Refining a nanobody against a winged helix-turn-helix regulator

How does a binder hold a surface where oily side chains, backbone polar groups and charges lie close together? That is the problem posed by this site on a winged helix-turn-helix transcriptional regulator from Acidobacteriota. Burying nonpolar surface can pay, but a polar group taken out of water usually needs a new partner. A structure prediction model supplies every structure and binding outcome described here, and none is measured.

The target sequence: MSLPHAITAVKSRMRQVAWRGLAPFGISPQQYQLLMAMAEKEERCHGDLARCTWMDKPTASRILRALQERGLVRSEADPAHRRRVLFSLEPKGVALAEALLEFRRFMREGMERGLAGEERQRLRALLGSVMDNLDRMEAELSGPAPEKP

The starting nanobody (VHH): QVQLQESGGGLVQAGGSLRLSCAASGRTSRIIVMGWFRQAPGKEREFVAAINVYIDDTKYVDSVKGRFTISRDNSKNTVYLEMNSLKPEDTAVYYCGALTGFGGDIFDPEDYDYWGQGTQVTVSS

Co-folded model of the target and the binder:
């Protein structure tokens, strides 16, 4: 099995396990990701949330609106940036996010079972290298010859 | 630990209404879903309705849709089952259950971790 195939399979399996684990909460893995991101910092703009959760902006926007309609998230105009909106958790969203921290720990501990600290560190570093290679590949596809150093 | 106490059962004529209550106490912060199940004599405990305590999503067995309504009072850790248009086939002991586990199936009584003692509902023809 090639490295790209292995990475894709792991990501797909993580999503499947998360869908099952989150079922009693009645939320999707993407809603969970955005709620966790907002729990880490009180106010965040749309672009920052999309970036830190690795979502395209239209997808993040749709999910944030769904969370807002459920009374979990609120938005305010950014006083420093006229066209930006800041998102934060409503009290109901804070309660849900706190319960979801337990789920996040469950997922991490389950996935890391049997991996030594050095193995986890090496895996993270190797995945970081693959991410760097993807960035270079995207740059090569987007334009002509790169600028000289 | 979670303790659950049902109330509101009784005898009612067909077409009548009852409202059941389930009060939760103890370590209620671990509860994800509160559910109602029922068991007629000689039958297995079957799913009736459930409510998620965070977003208030509700689910019902098909035979009670449009007749039963599940709701909750967050300030009192209490879940209600309003039963309207009651039929003799609704006669059973009604149990309140609490689900605390990740990945639990809300329709499966074996996935509920805590149970009340039950309240009898009898619907006469």
């Amino acid at each position: 099995m090639s490295l790209p195939h292995a990475i894709t399979a792991v990501k797909s399996r993580m999503r499947q396990v998360a869908w099952r684990g989150l079922a009693p909460f009645g939320i999707s893995p993407q809603q969970y990701q955005l709620l966790m991101a907002m729990a880490e910092k009180e106010e965040r703009c749309h672009g920052d949330l999309a970036r830190c959760t690795w979502m395209d902006k239209p997808t993040a926007s749709r999910i944030l609106r769904a969370l807002q309609e459920r009374g979990l998230v609120r938005s305010e105009a950014d006083p420093a940036h006229r066209r930006r909106v800041l998102f934060s958790l409503e009290p109901k969203g804070v309660a849900l996010a706190e319960a979801l921290l337990e789920f996040r720990r469950f997922m991490r501990e389950g996935m890391e079972r049997g991996l030594a600290g050095e193995e986890r560190q090496r895996l993270r570093a190797l995945l970081g290298s693959v991410m760097d290679n993807l960035d270079r590949m995207e740059a090569e596809l987007s334009g002509p010859a790169p600028e000289k150093p | 630990q979670v303790q659950l106490q049902e109330s509101g059962g009784g005898l009612v004529q067909a077409g009548g209404s009852l409202r059941l209550s389930c009060a939760a106490s103890g370590r209620t912060s671990r509860i994800i879903v509160m559910g109602w199940f029922r068991q007629a004599p000689g039958k297995e405990r079957e799913f009736v309705a459930a409510i998620n305590v965070y977003i208030d999503d509700t689910k019902y067995v098909d035979s009670v849709k449009g007749r039963f309504t599940i709701s909750r009072d967050n300030s009192k850790n209490t879940v209600y089952l309003e039963m309207n248009s009651l039929k003799p086939e609704d006669t059973a002991v009604y149990y309140c259950g609490a689900l605390t586990g990740f990945g639990g199936d809300i329709f499966d009584p074996e996935d509920y971790d805590y149970w009340g003692q039950g309240t009898q509902v009898t619907v006469s023809s």

Residues are numbered sequentially along each chain, without an antibody numbering scheme. At the start, the binder's Ile32 and Val33 in CDR1, Asn52 in CDR2 and Leu99 in CDR3 gather around the target's Pro24 and Phe25. The binder's Tyr54 lies against target Phe25, Ala95, Leu96 and Ala99, and its Phe102 against target Phe25, Glu102, Phe103 and Phe106. Each design mutates the best one so far, called the parent.

Should Ile55→Leu be made in CDR2, recognition of the target is predicted to improve. Isoleucine rests on the target's Gly26 and Leu72, whereas leucine keeps Leu72 and trades Gly26 for Arg70. Leucine branches farther from the backbone, which may help it reach the nonpolar stem of the arginine. This design becomes the parent.

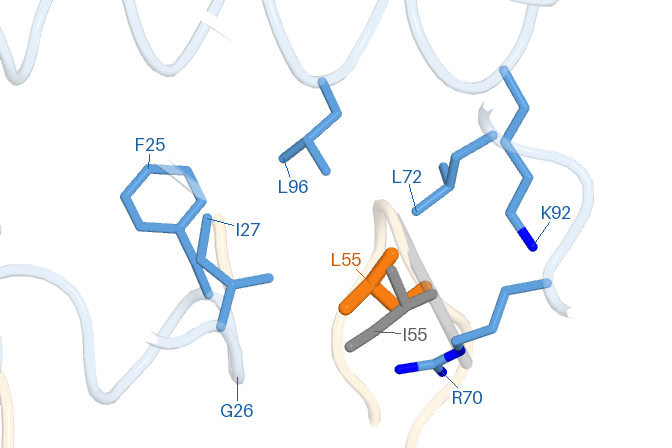
Ile55→Leu near target Gly26, Arg70 and Leu72, with the old side chain gray, the new one orange and target residues blue. Each close-up shows one of several predicted models, with close polar atoms joined by dashes; some don't hold up in repeat predictions, and the text doesn't count them.

With Ile32→Trp in CDR1, the binder is expected to grip the target worse. Tryptophan meets the same target residues, Pro24 and Phe25, while the binder's Tyr54 loses touch with Phe25. The large ring probably disturbs neighboring packing without finding a new partner. Ile32 stays.

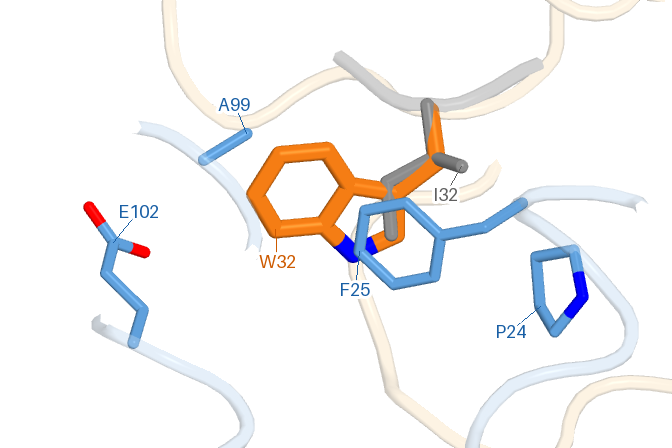
Ile32→Trp with target Pro24 and Phe25.

The variant combining Leu99→Thr, Phe102→Gln and Gly103→Asp in CDR3 is predicted to bind far worse. In the parent, Leu99 covers target Pro24, Phe102 sits among the target's aromatic rings, and Gly103 hydrogen-bonds through its backbone to target Arg20 and Gly21. The variant cannot be placed reliably, so its contacts are unknown. Polar replacements plausibly suit this oily patch poorly, but no single mutation can be blamed. All are discarded.

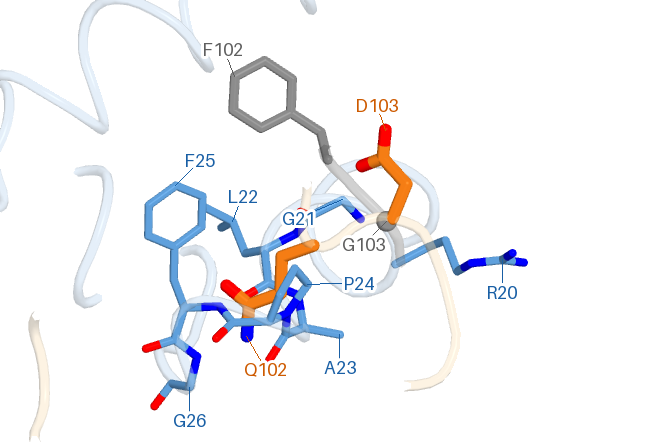
Phe102→Gln and Gly103→Asp laid onto the parent's pose, near target Arg20, Gly21, Pro24 and Phe25.

Asp57→Glu in CDR2, with Gly103→Asn and Gly104→Ser in CDR3, brings a large predicted loss of affinity. Glu57 preserves the salt bridge to target Arg70, and Ser104 only grazes the target, as glycine did. Asn103 hydrogen-bonds to target Arg20, but the backbone bond to Gly21 disappears. A new salt bridge from binder Arg30 to target Glu102 does not rescue the design. The loop may need glycine's flexibility to approach the helix, though the mutations are not tested separately. The parent stands.

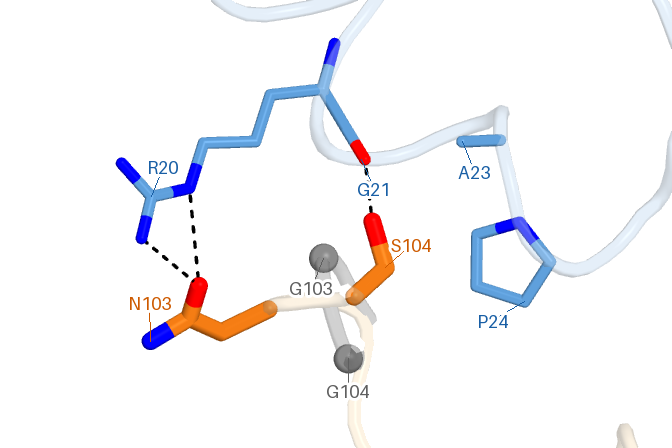
Gly103→Asn and Gly104→Ser beside target Arg20, Gly21 and Pro24.

Should Tyr54→Phe be made along with Asp108→Arg and Asp113→Ala, modelled recognition improves. Phenylalanine lacks tyrosine's hydroxyl but covers the same target residues: Phe25, Ala95, Leu96 and Ala99. Positions 108 and 113 in CDR3 make no lasting target contact before or after, although their mutations make the binder more positive. The contacts do not explain the gain, and all three mutations pass into the new parent.

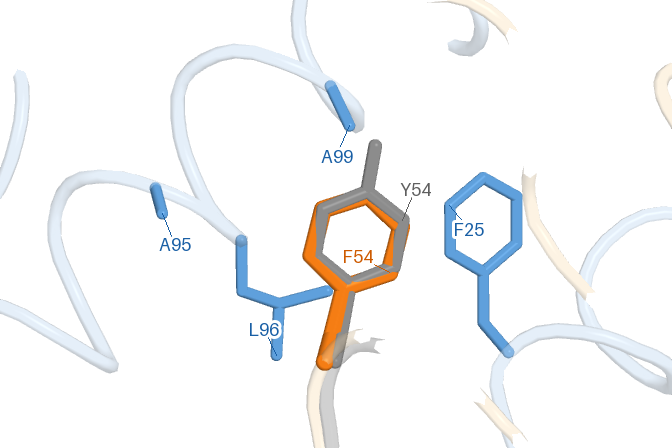
Tyr54→Phe against target Phe25, Ala95, Leu96 and Ala99.

With Leu55→Val, the predicted grip weakens. Valine still touches the target's Arg70 and Leu72, and the binder's Ile106 gains contact with target Pro24. Like the original isoleucine, valine branches right beside the backbone, so it may fill this spot less snugly than leucine. The parent keeps Leu55.

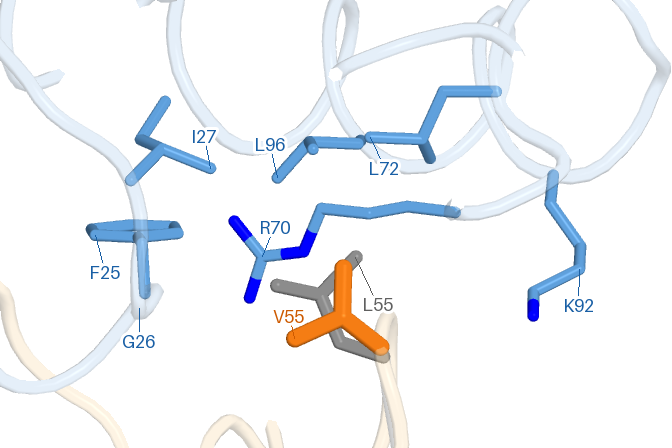
Leu55→Val near target Arg70 and Leu72.

The Asp57→Asn variant is expected to bind the target worse. Its neutral amide hydrogen-bonds to target Arg70, where aspartate formed a salt bridge. Because the two side chains are nearly the same size, the comparison suggests that the negative charge itself matters. Asp57 is retained.

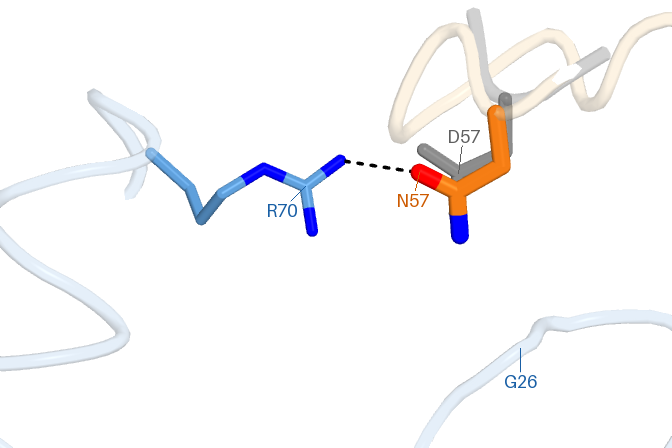
Asp57→Asn with target Arg70 and Gly26.

Asn52→Leu together with Leu55→Val gives a predicted gain in affinity. Asparagine's hydrogen bonds to the backbone of target Pro24 and Phe25 give way to leucine lying against Pro24. Val55 keeps target Arg70 but loses Leu72. Elsewhere, binder Asp56 forms a salt bridge with target Lys92, and binder Ile106 again reaches Pro24. Since Val55 alone is unfavorable in the same parent, Leu52 is the likely source of the gain. Covering a proline ring may be worth more here than hydrogen bonds that water could also supply. Both mutations are carried forward.

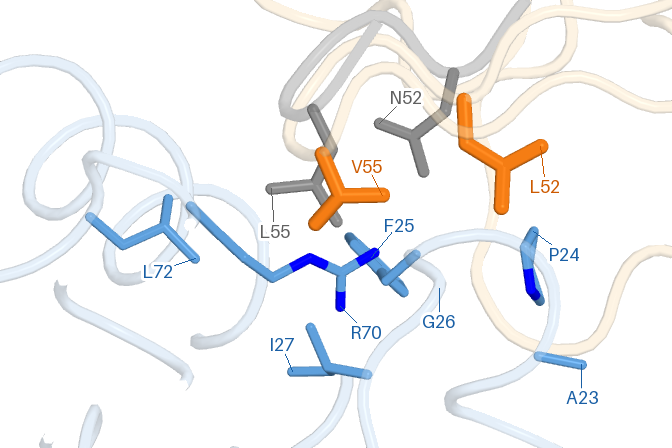
Asn52→Leu and Leu55→Val near target Pro24, Phe25, Arg70 and Leu72.

Should Asp56→Glu be made in CDR2, predicted recognition stays about the same. The longer side chain only brushes target Lys92 instead of forming a salt bridge. That pairing may contribute little, as is common for charges exposed to water. The parent is unchanged.

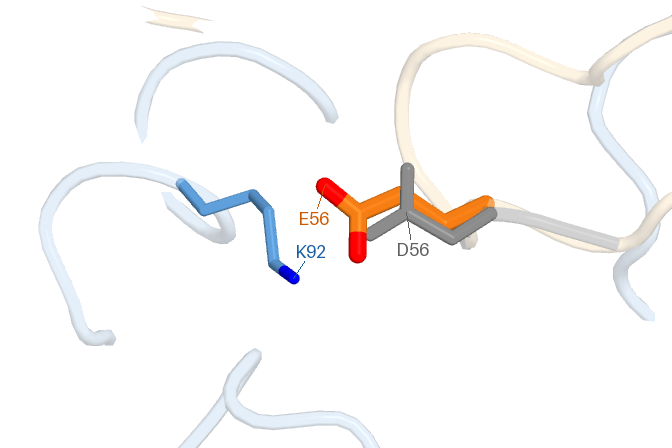
Asp56→Glu beside target Lys92.

With Val53→Leu and Gly103→Phe, the binder is modelled to hold the target less well. Position 53 in CDR2 loses its faint contact with target Lys92. The new ring at 103 spreads over target Val17, Arg20, Gly21 and Phe106, but the backbone hydrogen bond to Gly21 is gone. Added nonpolar contact may not repay the loss of that close approach, although Leu53 could share the blame. Neither is kept.

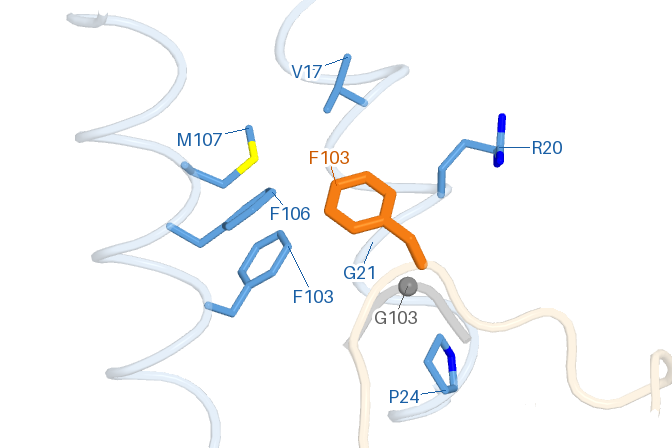
Gly103→Phe among target Val17, Arg20, Gly21 and Phe106.

The Leu52→Pro variant is predicted to bind far worse. Leucine sits against target Pro24, whereas proline hardly reaches Pro24 or Phe25. The binder's Phe54 also loses target Phe25, and its Asp56 and Asp57 lose their salt bridges. Proline restricts the backbone, so it probably reshapes CDR2 and displaces these neighbors together. Leu52 stays.

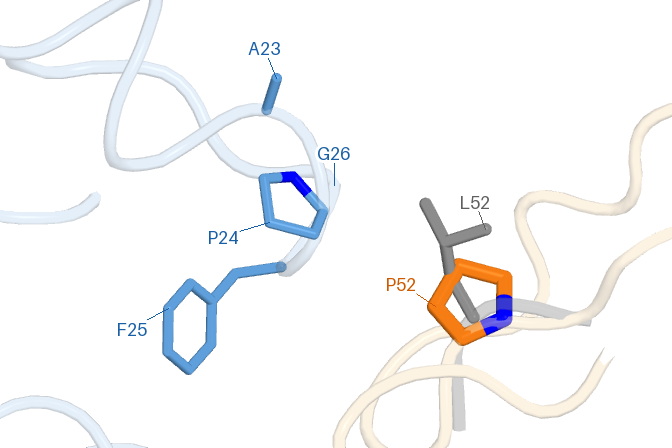
Leu52→Pro near target Pro24 and Phe25.

For Ile32→Lys, Leu52→Trp and Phe54→Val together, the prediction is a large drop in affinity. The parent's side chains all lie on target Pro24 or Phe25, and Phe54 also hydrogen-bonds through its backbone to target Lys92. No dependable pose emerges for the variant. A charge beside an oily patch, extra bulk and a missing ring are each plausible causes. The design is set aside.

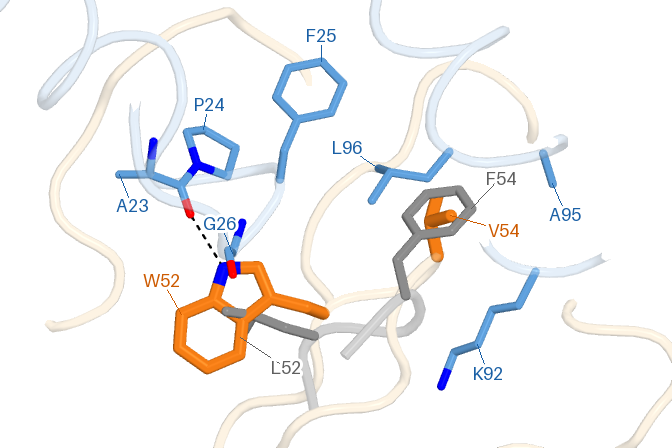
Leu52→Trp and Phe54→Val with target Pro24, Phe25, Ala95 and Leu96.

Should Asp57→Gly, Leu99→Lys and Ile106→Tyr be combined, recognition is expected to deteriorate. Gly57 gives up the salt bridge to target Arg70. Lys99 still lies on target Pro24, presumably through its carbon chain, but Tyr106 leaves that proline, and binder Phe54 loses target Phe25. The result agrees with the earlier cost of neutralizing Asp57, though the other mutations may contribute. The parent remains.

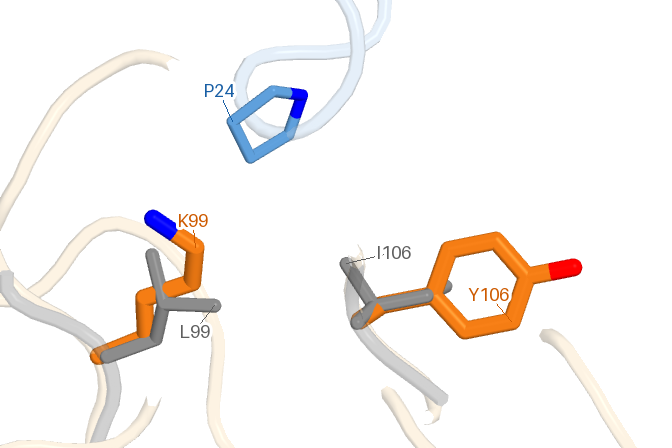
Leu99→Lys and Ile106→Tyr around target Pro24.

With Phe54→Tyr and Gly101→Arg, the predicted grip strengthens. Tyrosine covers the same nonpolar target patch as phenylalanine, without the backbone hydrogen bond to Lys92. Arg101 in CDR3 only skims target Pro24, as glycine did. The contacts offer no clear reason for the gain. Swaps in both directions at 54 now appear in improved designs, always with other mutations, so neither ring is shown to be superior. This design becomes the parent.

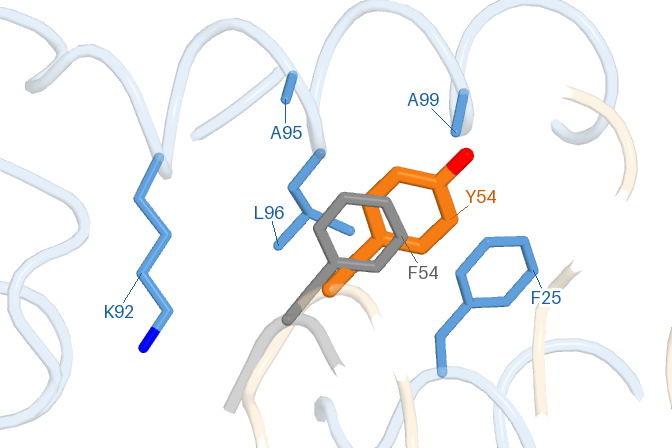
Phe54→Tyr against target Phe25, Ala95, Leu96 and Ala99.

The variant with Tyr54→Leu and Gly103→Asp is computed to bind far worse. Leucine keeps target Phe25 and Leu96 but no longer reaches Ala95 or Ala99. Asp103 loses the backbone bond to target Gly21 and finds no stable partner. Reduced coverage and a displaced loop could both contribute, and neither mutation is adopted.

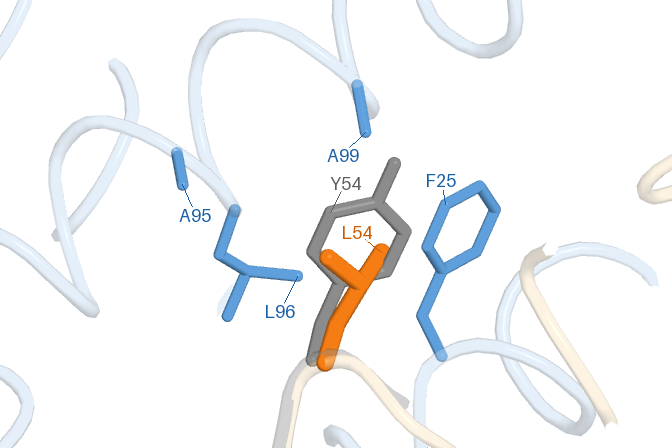
Tyr54→Leu against target Phe25, Ala95, Leu96 and Ala99.

The best design overall is the one that introduces Arg101 and restores Tyr54. It differs from the start by Asn52→Leu, Ile55→Val, Gly101→Arg, Asp108→Arg and Asp113→Ala. It is predicted to bind far better than the start, with a confidently modelled interface.

Its sequence: QVQLQESGGGLVQAGGSLRLSCAASGRTSRIIVMGWFRQAPGKEREFVAAILVYVDDTKYVDSVKGRFTISRDNSKNTVYLEMNSLKPEDTAVYYCGALTRFGGDIFRPEDYAYWGQGTQVTVSS

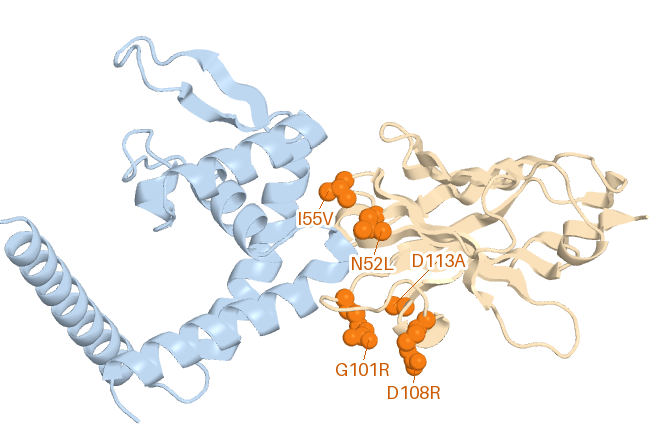
The final complex, with the target pale blue, the binder pale orange and side chains that differ from the start as orange spheres.

For this target, the predictions favor nonpolar cover around its Pro24 and Phe25, supplied by the binder's Ile32, Val33, Leu52, Leu99 and Ile106. They favor an aromatic ring at binder position 54, spanning target Phe25, Ala95, Leu96 and Ala99, and keeping binder Phe102 among the target's phenylalanines. Binder position 57 is best left acidic to pair with target Arg70, while 56 accepts either aspartate or glutamate. At 55, leucine is preferred in direct comparisons, although the best design carries valine.

The predictions also favor glycine at binder position 103, its backbone bonded to target Gly21. Every design replacing it fares worse, though always alongside other mutations. They disfavor tryptophan at 32, proline at 52, and combinations that shrink the ring at 54 or make the nonpolar contacts polar.